The target is 16S rRNA (guanine(966)-N(2))-methyltransferase RsmD, a ribosomal RNA-modifying enzyme, here from a marine metagenome. The site considered spans several helices, a glycine-rich loop and neighboring strands.

Target sequence: MGAIGQDLIGAHVLDLFAGSGALGLEALSRGASSVVFVERSRRALATLRANVQLLDAESRVTVIANDATSFAKSLTSGAYDLALADPPYGRGLASYLIEIFRKSEFASQLWVEHPRTDLMPEFPGLRQRKYGHTVISIVEANP

Starting sequence of the 77-residue minibinder: DEAEREFKKFLKEFKKEFKKDGFSESEYREFSREFSRAFRFIMILFGDDDDESKDLSEAFILMRLMYLNLLRQKKRR

The predicted pose of the binder on its target:
Amino acid sequence: MGAIGQDLIGAHVLDLFAGSGALGLEALSRGASSVVFVERSRRALATLRANVQLLDAESRVTVIANDATSFAKSLTSGAYDLALADPPYGRGLASYLIEIFRKSEFASQLWVEHPRTDLMPEFPGLRQRKYGHTVISIVEANP
Amino acid sequence: DEAEREFKKFLKEFKKEFKKDGFSESEYREFSREFSRAFRFIMILFGDDDDESKDLSEAFILMRLMYLNLLRQKKRR
């Protein structure tokens, strides 16, 4: 039983720190209704757009050339069903994104990948799943 | 554990294709690192339950296509 599988069908997904689009495009293949990708790197944006075209996903995808945390700060509560983030390591971006989410709850759930060594905020709503050196931190919006 | 063994097998097979396309060992290491992070995230997020083998195959194909497209862009330059 996948942690998110059933909730994904028909979902409006936000892929912060999109890179090549692997996470968001996989969500589409598994039944997500739409994905918004946020990526600031010109090289990564070129790859992302090419991958979207290769998979014929253009009608379900929006690509935003922007900084992921700046974009997340601009969001209102409940903007998305699911937010996914795989930020670069070593800059505190995972914990920062979680703090942004705690303030605005811009999605029903936020899933953030980070190494075990990241310093994370401590609060009862933070759940974690571990796989080797990697941690997925999960925060749900309050109803 | 089985998923990680299959992942390493996939990477080994993919490496042969990667090198046939003219990429260096360091380029493979960079790709392999990125793919490994995405794989773990995908397996935790999507790769549950009864048909893990099928899920792995689909995820690997999608990711392989995305990275081969990136590698094609390199050859154009």

All structures and binding outcomes below were computed from models of the complex, and none was measured. Each mutant was compared with the parent sequence, meaning the best design up to that point.

## Mutant 1: position 58

Glutamate 58, in binder helix 3, was changed to arginine. The starting design had no reliable placement on the target, so the glutamate had no assignable partners. Predicted binding was essentially unchanged, and the edit was dropped. Reversing the charge left the placement uncertain.

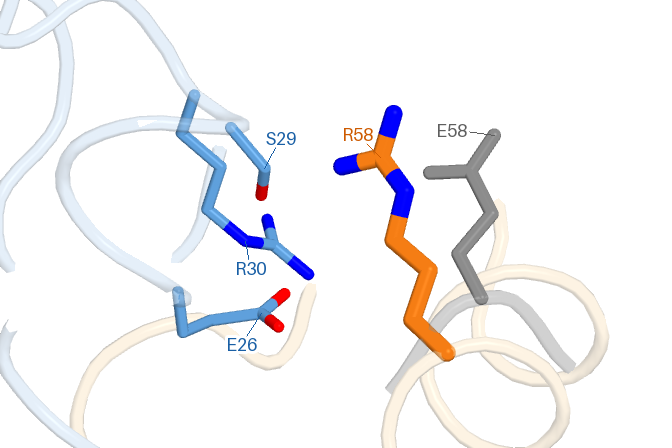
Glutamate 58 to arginine, with the old side chain gray, the new one orange, and target Glu26, Ser29 and Arg30 blue. These views use one predicted model apiece and draw its polar contacts as dashes; the text follows the consensus of the predictions, so the two can differ.

## Mutant 2: position 70

Leucine 70 in helix 3, also without defined contacts, was shortened to valine. The calculation showed no preference, and leucine stayed. Val70 only grazed target Thr47.

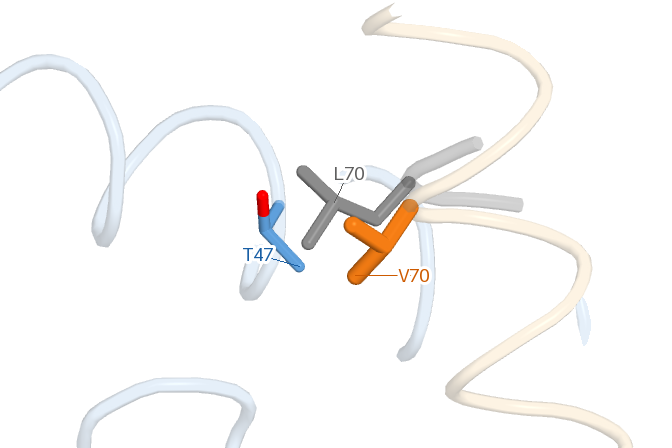
Leucine 70 to valine, with target Thr47.

## Mutant 3: positions 44 and 45

Isoleucine 44 to valine was combined with leucine 45 to methionine, both in the still unplaced helix 2. The pair was predicted to stabilize the complex and entered the parent sequence. Val44 lay against target Trp111, Arg129, Tyr131 and Ile136. Met45 met target Ile4, Leu84 and Trp111 and formed a main-chain hydrogen bond with Ile4. A smaller branched residue beside a flexible one may have fitted this largely nonpolar surface better, though neither edit was tested alone.

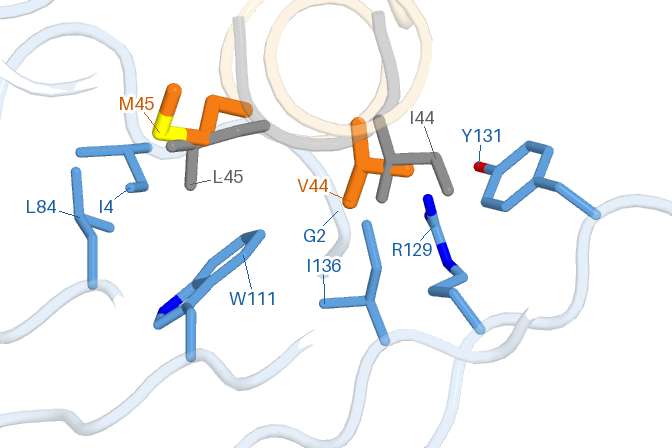
Isoleucine 44 to valine and leucine 45 to methionine, with target Ile4, Leu84, Trp111 and Ile136.

## Mutant 4: positions 48 and 69

The edits were aspartate 48 to tyrosine and asparagine 69 to arginine. Asp48, in a binder loop, had brushed target Gly2, Ala3 and Arg129. Asn69, in helix 3, had hydrogen-bonded to target Asn51 and the Ala50 backbone. The mutant came out behind in the prediction and was discarded. It no longer docked reliably, perhaps because one or both larger side chains could not be accommodated.

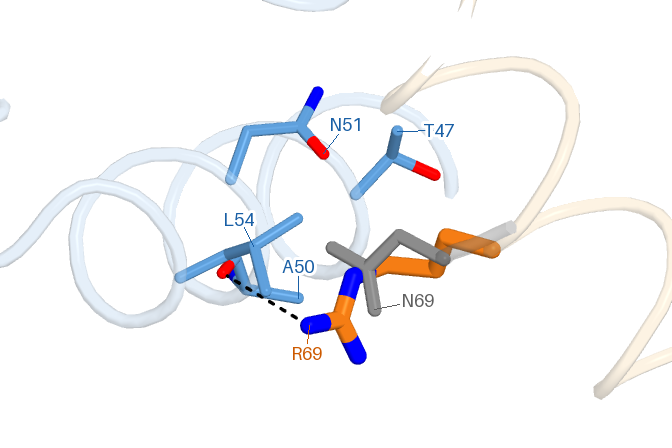
Asparagine 69 to arginine, with target Ala50, Asn51 and Leu54.

## Mutant 5: position 59

Alanine 59 in helix 3, which scarcely reached target Glu26, became phenylalanine. Predicted binding was greatly improved, and the edit was kept. The ring rested against Glu26, while binder Glu30 gained a salt bridge to target Arg43, and binder Glu34 and Phe35 reached target Gly19 and Ala22. A close approach between the like charges of binder Glu58 and target Glu26 disappeared, as did some favorable contacts. The added bulk probably helped by reseating the binder as well as by filling space.

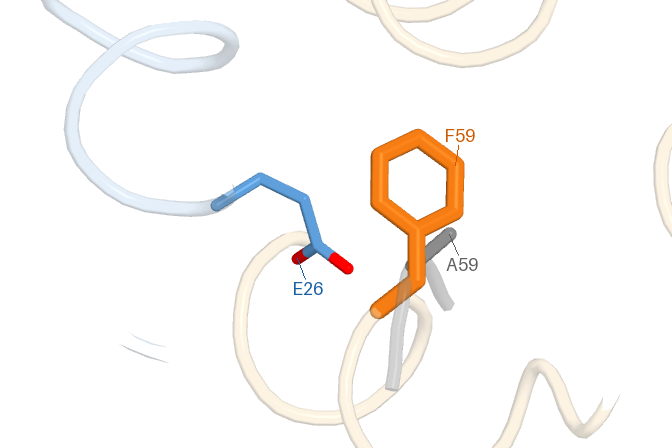
Alanine 59 to phenylalanine, with target Glu26.

## Mutant 6: position 66

Methionine 66 in helix 3, lying against target Ser20, Ala22 and Asn51, was changed to leucine. The two came out about level in the prediction, so methionine remained. Leu66 traded Ser20 for target Leu25, suggesting that either nonpolar side chain could serve.

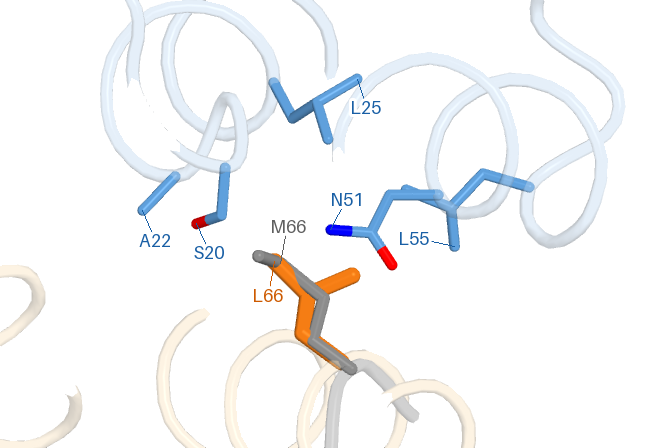
Methionine 66 to leucine, with target Ser20, Ala22, Leu25 and Asn51.

## Mutant 7: position 73

Glutamine 73, late in helix 3 and loosely touching target Ala46, Thr47 and Ala50, became methionine. The edit was favored by the calculation and carried forward. Met73 settled onto Thr47 and Ala50, whose methyl groups plausibly suited a thioether better than a polar amide.

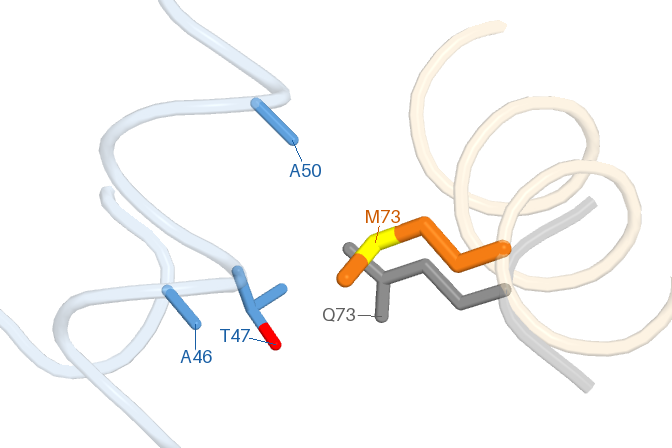
Glutamine 73 to methionine, with target Ala46, Thr47 and Ala50.

## Mutant 8: positions 34 and 48

Glutamate 34 to valine accompanied aspartate 48 to methionine. Glu34, in helix 2, had hydrogen-bonded to target Ser20 and Gly21, and Asp48 by now formed a salt bridge with target Arg129. The pair was predicted to weaken binding sharply and was rejected. Val34 merely skimmed Ser20, and Met48 skimmed target Arg30. Nonpolar side chains could not replace the bonds of the carboxylates, a likely cause, although the share of each edit was unresolved.

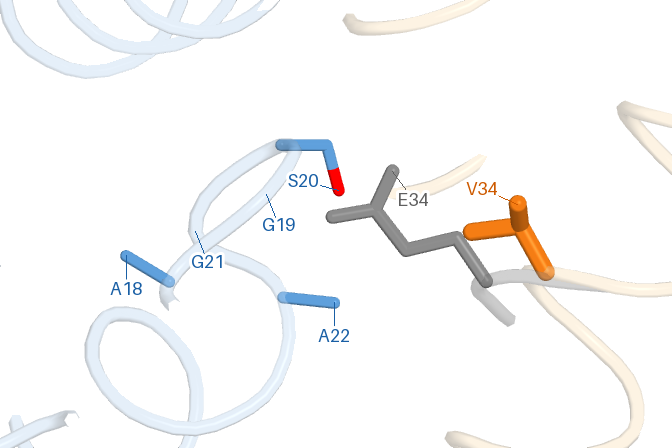
Glutamate 34 to valine, with target Gly19, Ser20, Gly21 and Ala22.

## Mutant 9: positions 35 and 48

Phenylalanine 35 in helix 2, which covered target Ala22, became valine, and aspartate 48, the partner of target Arg129, became glutamine. Predicted binding was reduced, and neither edit was kept. Neither new residue held a lasting target contact, so lost reach, lost charge or both may have been responsible.

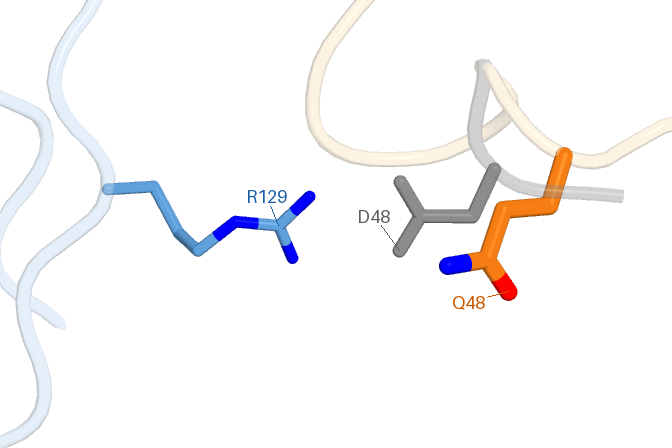
Aspartate 48 to glutamine, with target Arg129.

## Mutant 10: positions 34 and 41

Glutamate 34, at the target's glycine-rich loop, became aspartate, and phenylalanine 41 became histidine. Phe41, in helix 2, had nestled among target Leu23, Leu84, Trp111, Glu113 and Ile136. The calculation disfavored the mutant, leaving the parent sequence in place. Asp34 still bonded to Ser20 but not Gly21 of the target, and His41 gained a hydrogen bond to target Asp86 while losing Leu84 and Glu113. The shorter acid and smaller ring probably filled their sites less completely.

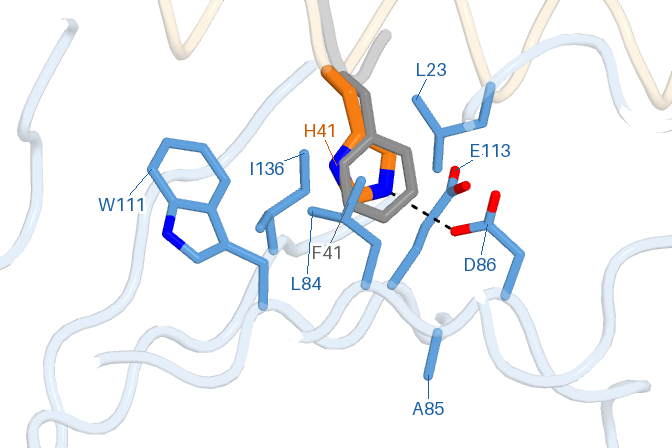
Phenylalanine 41 to histidine, with target Leu23, Leu84, Asp86 and Trp111.

## Mutant 11: position 1

Aspartate 1, at the binder's amino terminus and in faint contact with target Tyr131, was lengthened to glutamate. This was predicted to destabilize the complex severely, so aspartate stayed. Glu1 had no persistent partner, and binder Leu65 left target Leu55. These small changes did not explain so large an effect.

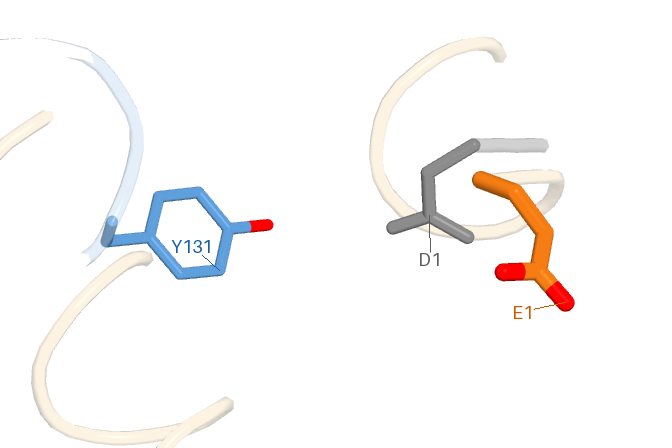
Aspartate 1 to glutamate, with target Tyr131.

## Mutant 12: positions 4 and 69

Glutamate 4 in helix 1, just touching target Tyr131, became aspartate. Asparagine 69, which engaged target Ala50, Asn51 and Leu54, became glutamine. The mutant fell behind in the prediction and was set aside. Asp4 gained a hydrogen bond to Tyr131, but Gln69 retained only Ala50. The longer amide may have matched the target helix less well, though its effect was not isolated.

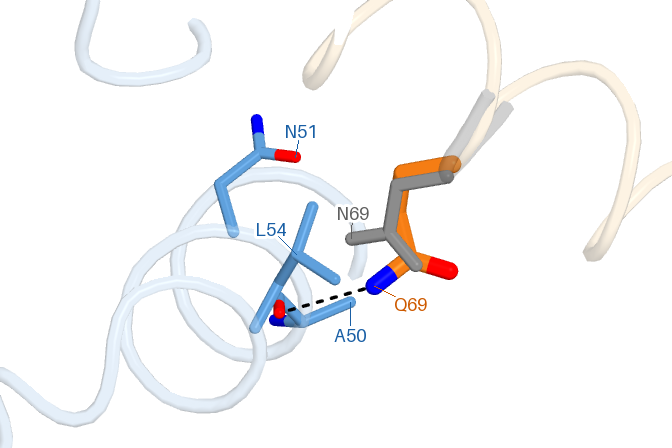
Asparagine 69 to glutamine, with target Ala50, Asn51 and Leu54.

## Mutant 13: position 41

Phenylalanine 41, in the pocket around target Leu23 and Trp111, was changed to tyrosine. Predicted binding was about the same, and phenylalanine was retained. Tyr41 preserved the ring contacts and added hydrogen bonds to the backbone of target Ala85, Trp111 and Glu113. The cost of burying a hydroxyl, or contacts lost by binder Glu34 and Met45, may have offset them.

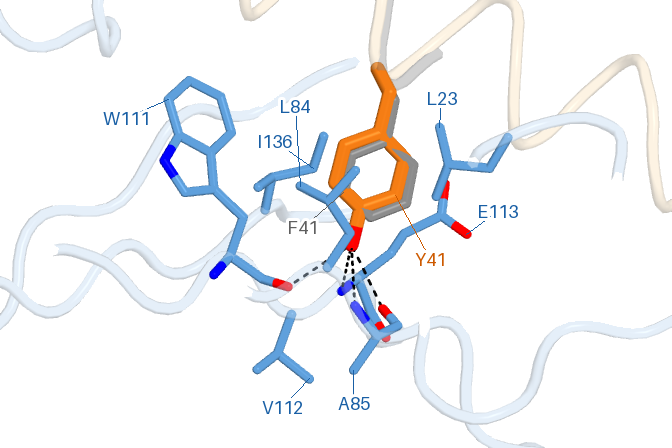
Phenylalanine 41 to tyrosine, with target Leu23, Ala85, Trp111 and Glu113.

## Mutant 14: positions 37 and 41

Arginine 37 to tyrosine was paired with phenylalanine 41 to tyrosine. Arg37, in helix 2, had formed a salt bridge with target Glu113 and hydrogen bonds to the backbone of target Asp86, Pro87 and Glu113. The combination was predicted to weaken binding and was dropped. Tyr37 kept the packing but none of these bonds. Since Tyr41 alone was neutral, losing the arginine was the likelier cause.

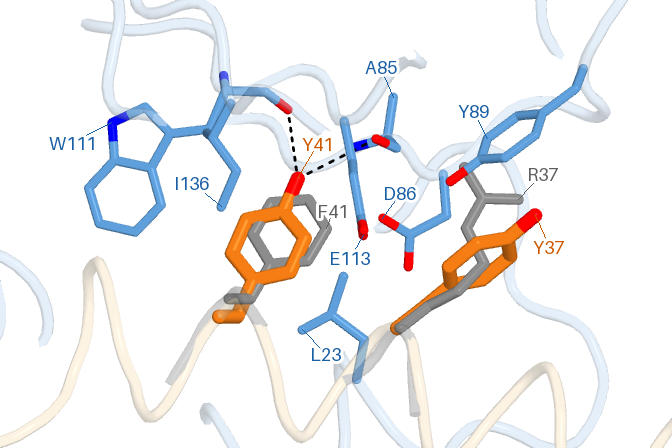
Arginine 37 and phenylalanine 41, each to tyrosine, with target Asp86, Tyr89, Trp111 and Glu113.

## Mutant 15: position 43

Methionine 43 in helix 2, which leaned on target Tyr131, became glutamine. The edit was disfavored by the calculation and not adopted. Gln43 made no stable target contact, and binder Arg40 lost its salt bridge to target Glu113. The amide presumably preferred water to the aromatic ring.

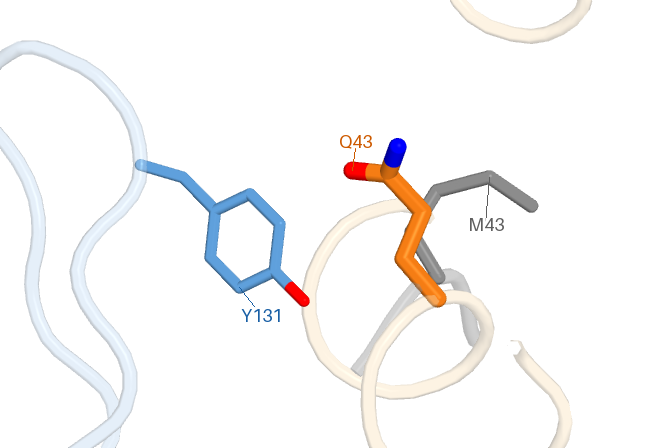
Methionine 43 to glutamine, with target Tyr131.

## Mutant 16: positions 44 and 49

Valine 44, seated on target Trp111, Arg129 and Ile136, became phenylalanine, while aspartate 49, a loop residue with no regular target partner, became threonine. Predicted binding was reduced, and the parent sequence stood. Phe44 exchanged Trp111 for target Tyr131, which binder Met43 no longer touched, and Thr49 remained unengaged. Crowding by the ring was plausible, but an effect of the loop edit could not be excluded.

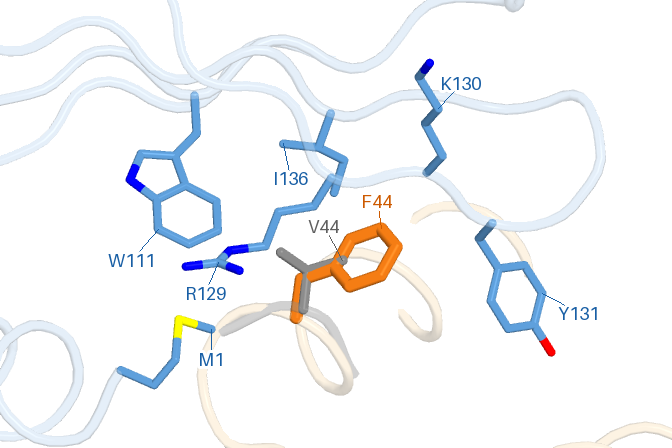
Valine 44 to phenylalanine, with target Trp111, Arg129, Tyr131 and Ile136.

## What the predictions favored

The best design carried isoleucine 44 to valine, leucine 45 to methionine, alanine 59 to phenylalanine and glutamine 73 to methionine. It came out far ahead of the start in the prediction, with a confidently modeled interface.

Final sequence: DEAEREFKKFLKEFKKEFKKDGFSESEYREFSREFSRAFRFIMVMFGDDDDESKDLSEFFILMRLMYLNLLRMKKRR

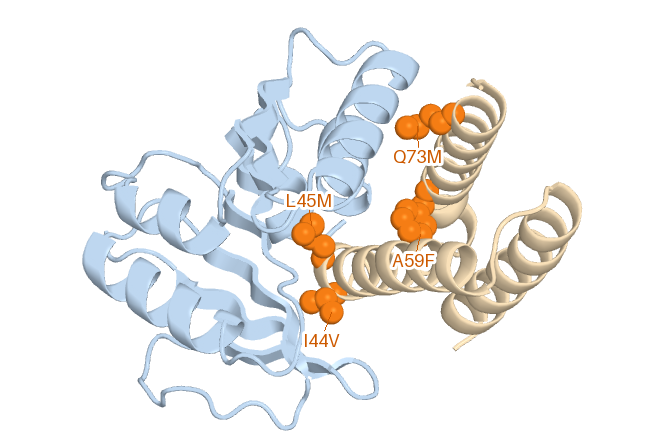
The final complex, with the target pale blue, the binder pale orange and side chains differing from the start as orange spheres.

In binder helix 2, the predictions favored nonpolar packing: phenylalanine or tyrosine at 41, compact Val44 with flexible Met45 around target Trp111, and Met43 on target Tyr131. In helix 3 they favored Phe59 against target Glu26, methionine or leucine at 66, and Met73 over target Thr47 and Ala50.

The preferred polar anchors were binder Glu34 at the glycine-rich loop, Arg37 at target Glu113, Asp48 at target Arg129 and Asn69 at target Asn51, although all were tested only in paired edits. The calculations argued against removing these anchors' charges or altering their lengths, and against glutamine at 43, glutamate at 1 and, less certainly, valine at 35, histidine at 41 or a large ring at 44.